# Edits to a Nanobody Interface on a Tapeworm Dynein Light Chain

The target was a dynein light chain from Eucestoda, the tapeworms.

Target sequence: MNRKDSGSDSDSGMKVNVRSSDMPEAQQKEAAKVIAEALSIHTKETQVAKTIKSHFDEKYGRAWHCIVGKHFAGYVTHEQNTFMHAHIGNVSVMLFKTSS

Starting nanobody, numbered sequentially along the chain: QVQLVESGGGLVQPGGSLRLSCAASGFTFSRAVLNWYRQVPGQGLEWVTSILNEEYIFYADSVKGRFTVSRDNPKSTVSLQMNSLKPEDTGVYYCMAKGLSDITDYHWGQGTQVTVSS

Predicted complex (target, then binder):
Amino acid sequence: MNRKDSGSDSDSGMKVNVRSSDMPEAQQKEAAKVIAEALSIHTKETQVAKTIKSHFDEKYGRAWHCIVGKHFAGYVTHEQNTFMHAHIGNVSVMLFKTSS
Amino acid sequence: QVQLVESGGGLVQPGGSLRLSCAASGFTFSRAVLNWYRQVPGQGLEWVTSILNEEYIFYADSVKGRFTVSRDNPKSTVSLQMNSLKPEDTGVYYCMAKGLSDITDYHWGQGTQVTVSS
Repeated sequence: MNRKDSGSDSDSGMKVNVRSSDMPEAQQKEAAKVIAEALSIHTKETQVAKTIKSHFDEKYGRAWHCIVGKHFAGYVTHEQNTFMHAHIGNVSVMLFKTSS
Repeated sequence: QVQLVESGGGLVQPGGSLRLSCAASGFTFSRAVLNWYRQVPGQGLEWVTSILNEEYIFYADSVKGRFTVSRDNPKSTVSLQMNSLKPEDTGVYYCMAKGLSDITDYHWGQGTQVTVSS
């Protein structure tokens, strides 16, 4: 518990770790920033998911989907170049788009 | 026992500056998201800023360019430098810490009053 290493460069618990994605690199960085911001502000997972989805719907058009939780599995069909599954701390976020 | 204690509030004229500090204990500070919120009379609680690390620092639109948040993990403190203060910035400022192990695990300080008035 009393570990002295806490910087973002050496402590993976404080950065967004991309587990799987087919997004372009710039979009992965944008998604990571949006995820970090939503998790910072909100204390409810549903509100985190709503905030992330809404950002992407507004910027890239509907329909984006976002799942937030500690332990889940997902298997989804999604548009090419729109999928990201990432972690920060013990929280996992899955984000992807479908056409409709 | 988790404690968050804000300090540095006071009365300041419009255009002035204040620096708030929040001293933390009883939890692993380096693994927490640190936040500042303010309660403006008649407007409820408003998120002001969040800091995870040097890469992830976020500000409300109303304070961007005027406020700067920072954290000192060895000292377990988070600070808020407030410049170009306006009467609209008047309120009680609260420090809040939230874990990333469980985003529902969060703790509030008692608040410090900031009054911006002629």

Every structure and every verdict on binding below was computed by a predictor; none was measured.

## Val33Leu/Phe58Met/Ile103Gln

This design changed one residue in each CDR of the starting nanobody, the first reference: Val33 in CDR1, Phe58 in CDR2 and Ile103 in CDR3. Together the edits were predicted to weaken binding greatly, and the reference stayed as it was. In the reference, Val33 touched the target's Ser40, Phe58 lay against Lys33, Ala36 and Glu37 on a target helix, and Ile103 sat among Leu39, Thr43, Lys44 and Glu45. The variant's placement was too uncertain for new contacts to be read. Polar Gln103 probably suited Leu39 less well than isoleucine did, but no single edit can be blamed.

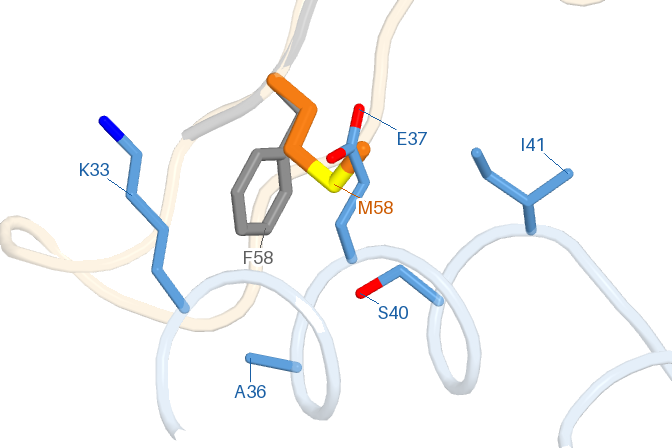
Close-up of Phe58Met, laid onto the earlier design's pose, with the old side chain in gray, the new one in orange and target residues including Lys33, Ala36 and Glu37 in blue. Throughout, dashed lines are the polar contacts of just the one model drawn; the description keeps to bonds found in a majority of the models.

## Tyr56His/Asp102Ala/Tyr106Phe

The next design edited Tyr56 in CDR2 with Asp102 and Tyr106 in CDR3, and it carried a large predicted loss. The reference was kept. Tyr56 had covered the target's Val16 and Ala36; His56 reached only Ala36. Asp102 had grazed Lys70, whereas Ala102 touched nothing steadily, and Phe106 held the old contact with Thr43. Elsewhere, the hydrogen bonds from the Tyr37 and Lys98 side chains to the target's backbone at Ile41 and Ser40 disappeared. The smaller histidine ring may have covered too little of the helix, although the other edits could have contributed.

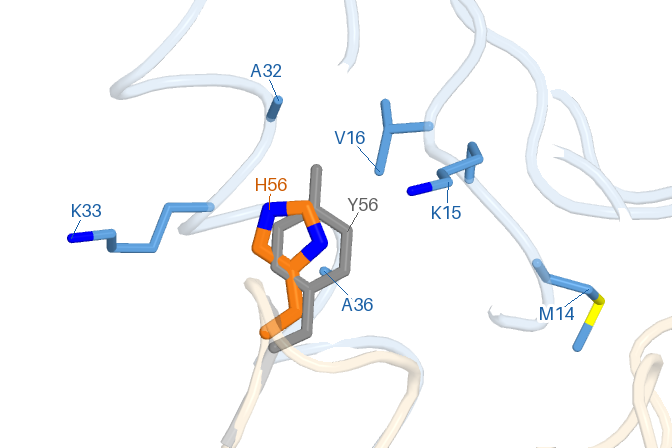
Close-up of Tyr56His beside target residues including Val16, Lys33 and Ala36.

## Asn53Arg/Leu100Pro/Ile103Arg

Here Asn53 in CDR2 became arginine, and in CDR3 Leu100 became proline and Ile103 arginine. Predicted affinity fell sharply, so none of the three was carried forward. The side chain of Asn53 had hydrogen-bonded to the backbone of the target's Met14. Leu100 had rested on Met14 and Ile88 while pairing backbone to backbone with Asn90, and Ile103 had its contacts around Thr43. No reliable pose replaced these. One likely factor is that proline lacks the backbone N–H of other residues, while Arg103 brought a positive charge near the target's Lys44.

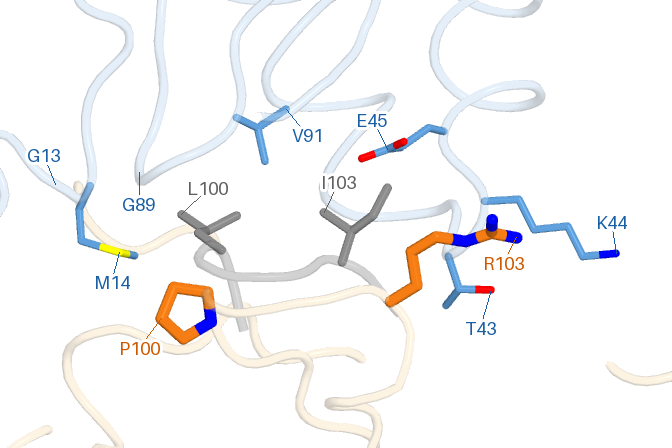
Close-up of Ile103Arg and Leu100Pro, laid onto the earlier design's pose, with target residues including Met14, Lys44 and Glu45.

## Asp105Leu/Tyr106Thr

Two neighbors late in CDR3 were edited together, Asp105 to leucine and Tyr106 to threonine. The design ranked better, and both edits were carried into the new reference. The contacts do not explain the gain. Residue 105 had no steady contact with the target before or after, and Thr106 merely brushed Thr43, where Tyr106 had lain against it. The backbone pairing between Leu100 and the target's Asn90 was even lost. An effect within the binder's own loop is possible, but the modelled interface does not show one.

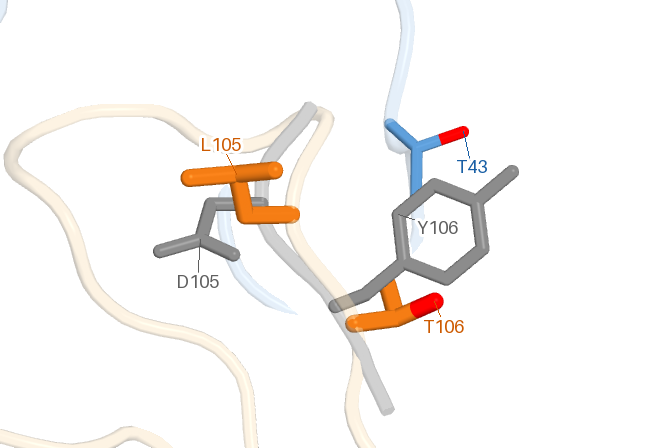
Close-up of Tyr106Thr and Asp105Leu near the target's Thr43.

## Tyr56His/Thr104Ile

Histidine returned at position 56, now on the new reference and alongside Thr104Ile in CDR3. Again there was a large predicted loss, and the reference did not change. Tyr56 had covered Val16, Lys33 and Ala36 on the target, while His56 kept only Ala36. Position 104 grazed Thr43 with either residue. Leu52 gained contact with Ala36, and the backbone of Ser101 gained a hydrogen bond to Asn90, yet neither offset the fall. Tyr56His was the one edit shared with the earlier histidine design, so the lost coverage is a plausible, though not isolated, cause.

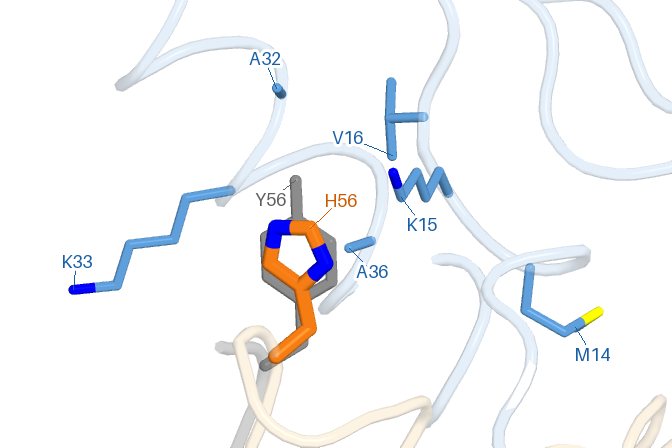
Close-up of Tyr56His beside target residues including Val16, Lys33 and Ala36.

## Ser50Ile/Phe58Leu/Leu100Ile

In this design CDR2 received Ser50Ile and Phe58Leu, and CDR3 received Leu100Ile. It ranked far worse than the reference, which was retained. Ser50 had only skimmed the target's Ser40, Phe58 had covered Lys33, Ala36 and Glu37, and Leu100 had rested on Met14 and Ile88. The new pose was not dependable enough to show what replaced them. Leucine is greasy but lacks the flat aromatic ring of phenylalanine, which may have mattered at position 58; the three effects cannot be separated here.

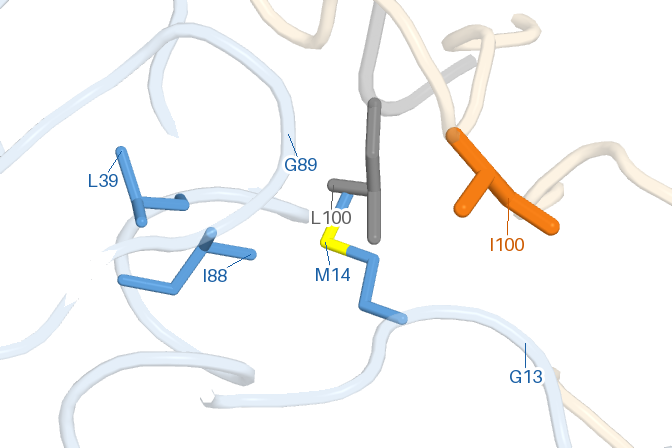
Close-up of Leu100Ile with target residues including Met14, Leu39 and Ile88.

## Leu52His/Tyr56Glu

Both edits fell in CDR2: Leu52 became histidine and Tyr56 became glutamate. The pair was predicted to weaken binding greatly and was dropped. Leu52 had sat on the target's Met14, and Tyr56 had bridged Val16 in a loop and Lys33 and Ala36 in a helix. The model gave no trustworthy view of the replacements. More polar side chains were probably a poor match for Met14, Val16 and Ala36, even with Lys33 close enough to attract a glutamate.

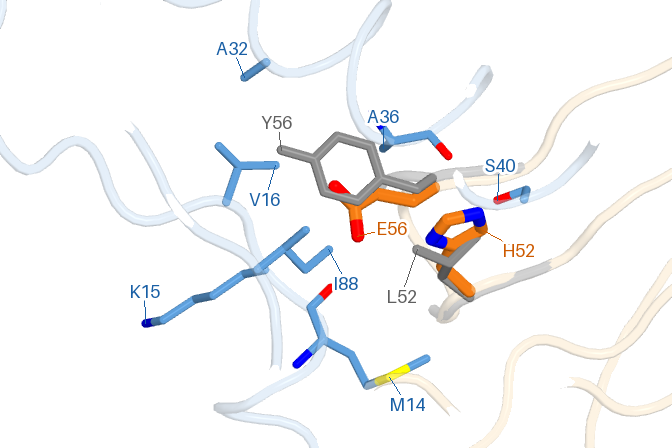
Close-up of Leu52His and Tyr56Glu, laid onto the earlier design's pose, with target residues including Met14, Val16 and Ala36.

## Phe58Val/Ser101Ala

Phe58 in CDR2 became valine and Ser101 in CDR3 became alanine. Predicted affinity dropped by a wide margin, and the reference stood. Val58 lost Lys33 and Ala36, keeping Glu37 and adding Ile41. Ala101 preserved the hydrogen bond to the target's Lys70, as expected for a bond made by the binder's backbone. Ser50 even gained a hydrogen bond to the backbone of Ser40. The smaller valine, with its reduced cover of the helix, is therefore the likelier source of the loss, though it was not tested alone.

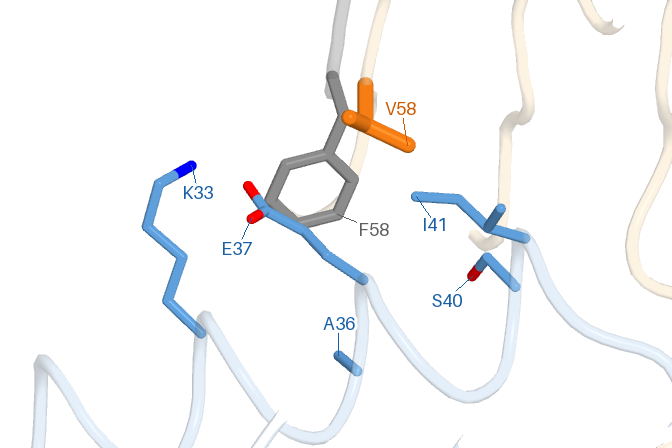
Close-up of Phe58Val with target residues including Lys33, Ala36 and Glu37.

## Ser30Val/Leu52Glu

This design paired Ser30Val in CDR1 with Leu52Glu in CDR2. A large predicted loss followed, and neither edit was kept. Ser30 had lain against the target's Asp9, and Leu52 against Met14. The altered complex could not be placed with confidence, so the fate of those contacts is unknown. Exchanging greasy leucine for charged glutamate beside Met14 offers a reasonable explanation, but the contribution of Val30 remains open.

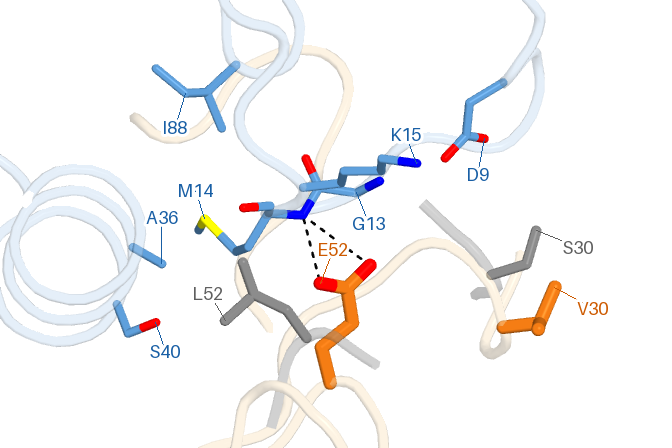
Close-up of Leu52Glu and Ser30Val with target residues including Asp9, Met14 and Ile88.

## Arg31Lys/Thr104Pro/Thr106Tyr

Arg31 in CDR1 became lysine, while in CDR3 Thr104 became proline and Thr106 returned to the starting tyrosine. The design ranked worse, so the reference kept Arg31, Thr104 and Thr106. Arg31 had stood near the like-charged Arg3 of the target; Lys31 instead brushed Met14. Pro104 and Tyr106 both lost the faint touch on Thr43. Lys98 also lost its contacts with Ser40, and Ile103 its contact with Leu39. Proline's rigidity may have disturbed the CDR3 loop, but this remains a guess with three edits in play.

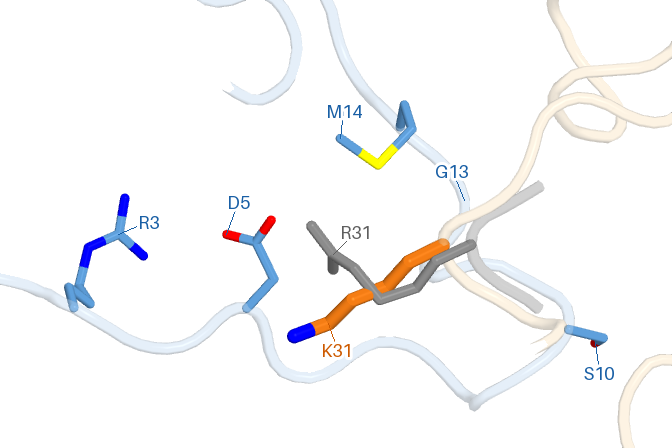
Close-up of Arg31Lys with target residues including Arg3 and Met14.

## Asp102Arg/Ile103Ser

Two adjacent CDR3 residues changed, Asp102 to arginine and Ile103 to serine. Together they were predicted to weaken binding, and the reference was unchanged. Asp102 had skimmed the target's Lys70, but Arg102 shifted to a light touch on Asn90. Ser103 lost all of Ile103's contacts with Leu39, Thr43, Lys44 and Glu45. The backbone bond from Ser101 to Lys70 vanished too, although Leu100 regained its pairing with Asn90. Small, polar Ser103 probably could not fill isoleucine's place, and Arg102 may have added repulsion near Lys70.

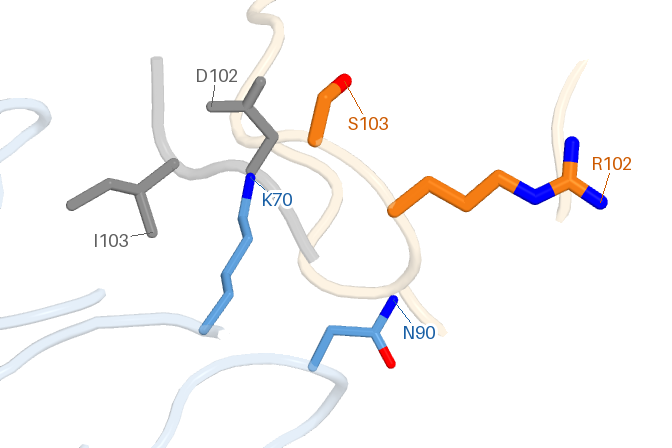
Close-up of Ile103Ser and Asp102Arg, with the old binder laid onto the new pose, near the target's Lys70 and Asn90.

## Tyr56Trp/Phe58Val/Thr104Gln

The CDR2 edits Tyr56Trp and Phe58Val were joined by Thr104Gln in CDR3. This combination ranked far worse, leaving the reference in place. Tyr56 and Phe58 had shared the target's Lys33 and Ala36, with Tyr56 also reaching Val16 and Phe58 reaching Glu37. Thr104 had barely met Thr43. The new contacts could not be resolved. A larger ring beside a smaller valine may have upset the fit of this shared surface, but the design does not separate the two.

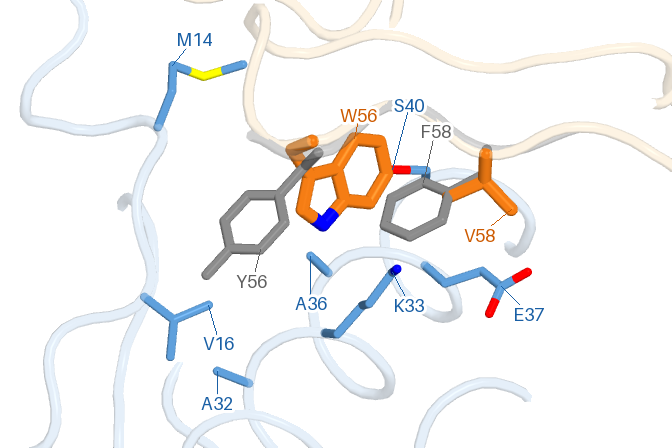
Close-up of Tyr56Trp and Phe58Val, laid onto the earlier design's pose, with target residues including Val16, Lys33 and Ala36.

## Arg31Gly/Ser50Leu/Leu100Phe

One edit entered each CDR: Arg31Gly, Ser50Leu and Leu100Phe, in that order. Binding was predicted to weaken greatly, and all three were set aside. This happened despite added contact: Leu50 lay on the target's Ser40 and Ile41, and Phe100 added Leu39 to Met14 and Ile88. Gly31 only grazed Met14. Meanwhile, the side chains of Asn53 and Lys98 lost hydrogen bonds to the backbone of Met14 and Ser40. The extra bulk may have cost more in polar contacts than it gained in greasy ones.

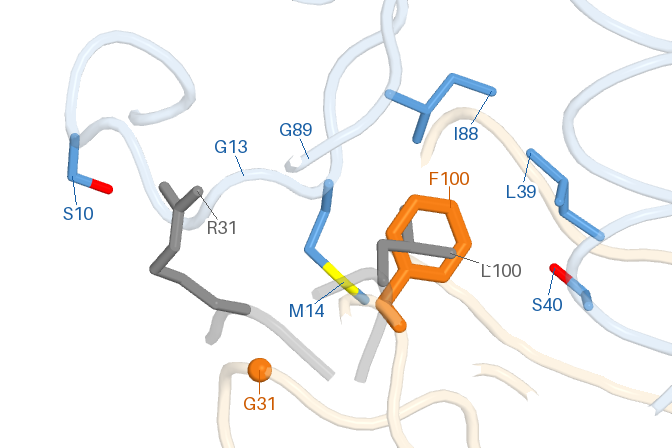
Close-up of Leu100Phe and Arg31Gly with target residues including Met14, Leu39 and Ile88.

## Leu100Ile/Asp102Tyr

In CDR3, Leu100 became isoleucine and Asp102 became tyrosine. Predicted affinity was essentially unchanged, and the reference retained Leu100 and Asp102. Ile100 exchanged the target's Met14 for Leu39 while keeping Ile88, and Tyr102 lay more fully against Lys70. The Ser101 side chain gained a hydrogen bond to the backbone of Asn90, but Lys98 lost one to Ser40 and Ile103 lost Leu39. These gains and losses may have balanced. Isoleucine at position 100 was at least tolerated in this pairing.

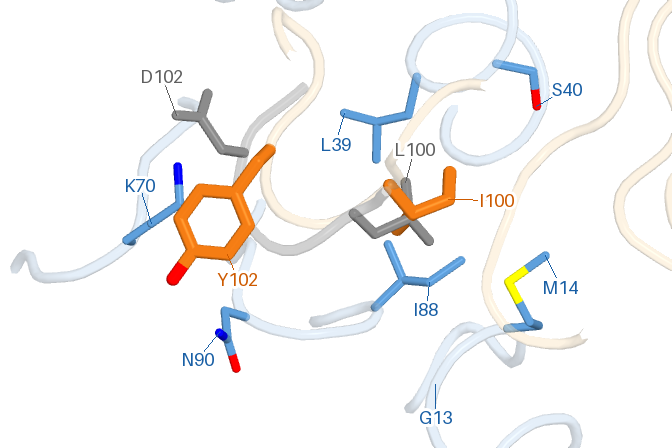
Close-up of Leu100Ile and Asp102Tyr with target residues including Met14, Ile88 and Lys70.

## Val33Ile/Gly99Met/Thr104Arg

Val33 in CDR1 became isoleucine, and in CDR3 Gly99 became methionine and Thr104 arginine. The trio was predicted to strengthen binding, and all three edits entered the new reference. Ile33 kept the target's Ser40 and added Leu39, a contact that its slightly larger greasy side chain plausibly favored. Met99 touched nothing steadily, and Arg104 sat near like-charged Lys70, so neither offered an obvious reason for the gain. The backbones of Leu100 and Ser101 both gained hydrogen bonds to Asn90, while Lys98 and Ile103 each gave up one packing contact.

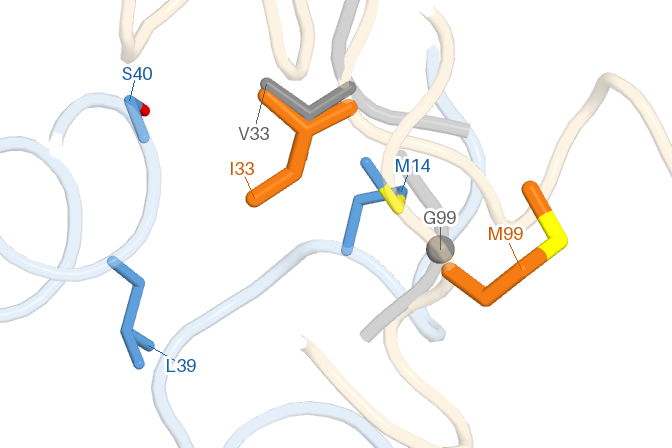
Close-up of Val33Ile and Gly99Met with target residues Met14, Leu39 and Ser40.

## Ile33Phe/Asn53Glu

This design placed phenylalanine at position 33 in CDR1 and glutamate at position 53 in CDR2. It suffered a large predicted loss, and the reference kept Ile33 and Asn53. Phe33 still met the target's Leu39 and Ser40. Glu53, however, only skimmed Met14 and Lys15, without the hydrogen bond that Asn53 had made to Met14's backbone. Phe58 also lost Lys33, although Leu52 gained Ile88. The missing hydrogen bond is a likely contributor, but a poorer fit of the bulkier Phe33 cannot be excluded.

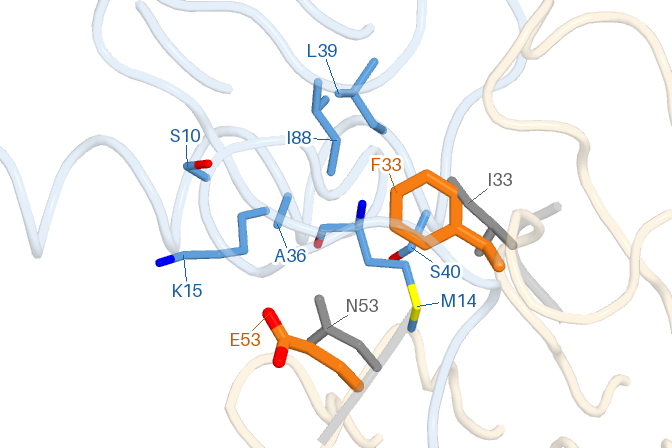
Close-up of Ile33Phe and Asn53Glu with target residues including Met14, Leu39 and Ser40.

## Tyr56Gly/Ile103Lys

Tyr56 in CDR2 was cut back to glycine, and Ile103 in CDR3 became lysine. The design ranked far worse, and the reference was retained. Tyr56 had by now covered Val16, Ala32, Lys33 and Ala36 on the target, and Ile103 had met Leu39 and Thr43. Neither replacement kept a steady contact. Leu52 gained Ala36 and Asp102 gained a hydrogen bond to Asn90, but Ile33 lost Leu39. With no side chain at 56 and a charged one at 103, two greasy anchors were probably lost together.

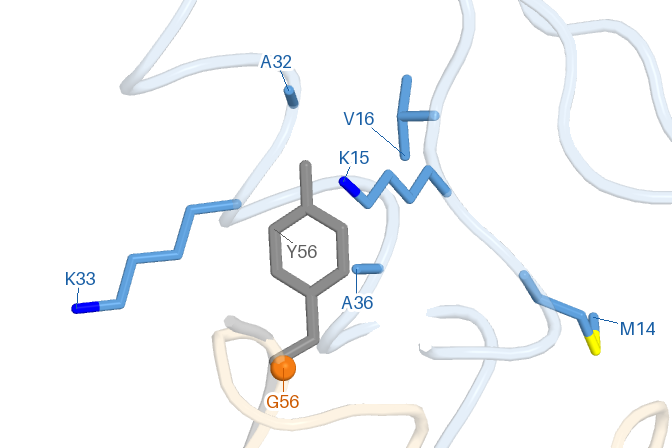
Close-up of Tyr56Gly with target residues including Val16, Ala32, Lys33 and Ala36.

## Ser50Asn/Asp102Trp

Ser50 in CDR2 became asparagine, and Asp102 in CDR3 became tryptophan. Predicted affinity fell steeply, so both edits were discarded. Asn50 gained hydrogen bonds and packing at the target's Ser40, where Ser50 had made only slight contact. Asp102, which in this reference formed a salt bridge with Lys70, gave way to a tryptophan with no steady contact. Ile33 lost Leu39, Trp47 lost Ile41, and Leu100 lost its backbone pairing with Asn90. Removing the negative charge opposite Lys70 probably hurt, and the new bonds at Ser40 did not compensate.

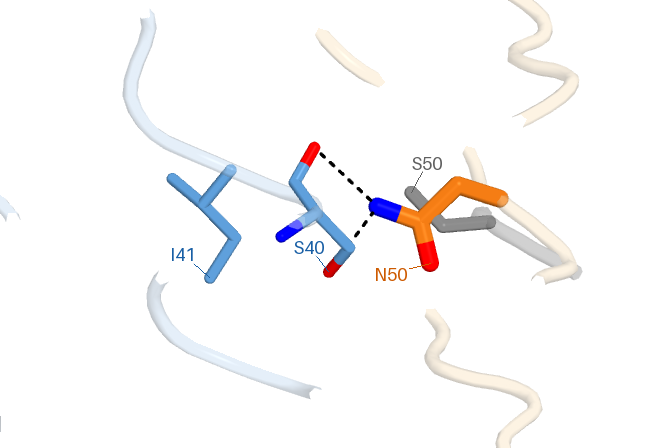
Close-up of Ser50Asn with target residues Ser40 and Ile41.

## Ile33Asn/Tyr56Thr/Leu100Gln

The edits here were Ile33Asn in CDR1, Tyr56Thr in CDR2 and Leu100Gln in CDR3. They brought a large predicted loss, and the reference remained unchanged. Ile33 had touched the target's Leu39 and Ser40, Tyr56 had spanned Val16 to Ala36, and Leu100 had lain on Met14 and Ile88 with its backbone paired to Asn90. The replacement contacts could not be modelled reliably. Three more polar or smaller side chains probably gave up greasy cover at once, with no way to apportion the damage.

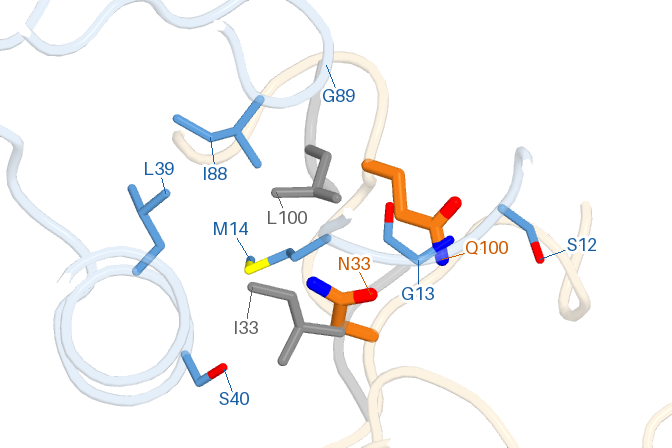
Close-up of Leu100Gln and Ile33Asn with target residues including Met14, Leu39 and Ile88.

## The best design overall

The best design was the last reference. It carried Val33Ile, Gly99Met, Thr104Arg, Asp105Leu and Tyr106Thr, and its predicted affinity was far above that of the starting nanobody.

Final sequence: QVQLVESGGGLVQPGGSLRLSCAASGFTFSRAILNWYRQVPGQGLEWVTSILNEEYIFYADSVKGRFTVSRDNPKSTVSLQMNSLKPEDTGVYYCMAKMLSDIRLTHWGQGTQVTVSS

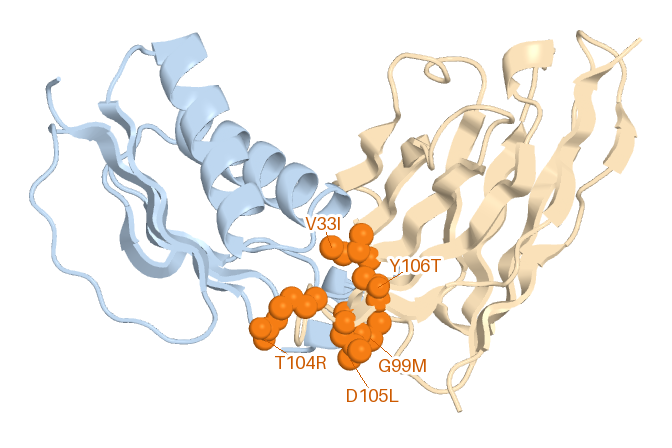
The whole final complex, with the target in pale blue, the binder in pale orange and the side chains that differ from the start as orange spheres.

## What this target wants from a binder

The predictions favor a broad CDR2 surface against the target's helix. Tyrosine at 56 and phenylalanine at 58 covered Lys33 and Ala36, and every replacement tried at either position accompanied a large loss, though never alone. Leucine at 52 suited Met14 better than histidine or glutamate appeared to, and asparagine at 53 supplied a hydrogen bond to Met14's backbone that neither arginine nor glutamate was shown to replace.

Around Leu39 and Ile88, the predictions favor compact, greasy side chains: isoleucine at 33, leucine at 100 and isoleucine at 103. Isoleucine may also serve at 100. Polar or charged residues at 103 are best avoided, as all four tried came with losses. Lys98, never varied, bonded to the target's backbone near Ser40.

Near Lys70, aspartate at 102 offered a salt bridge in the final model, although tyrosine held level in an earlier reference. The backbone of Ser101 contributed there as well, so a loop shape that preserves its bonds matters more than its side chain appears to. The favorable edits at 99, 104, 105 and 106 are worth keeping as groups, but their contacts do not reveal why they helped. Extra contact alone, as at position 50, was no assurance of a better predicted binder.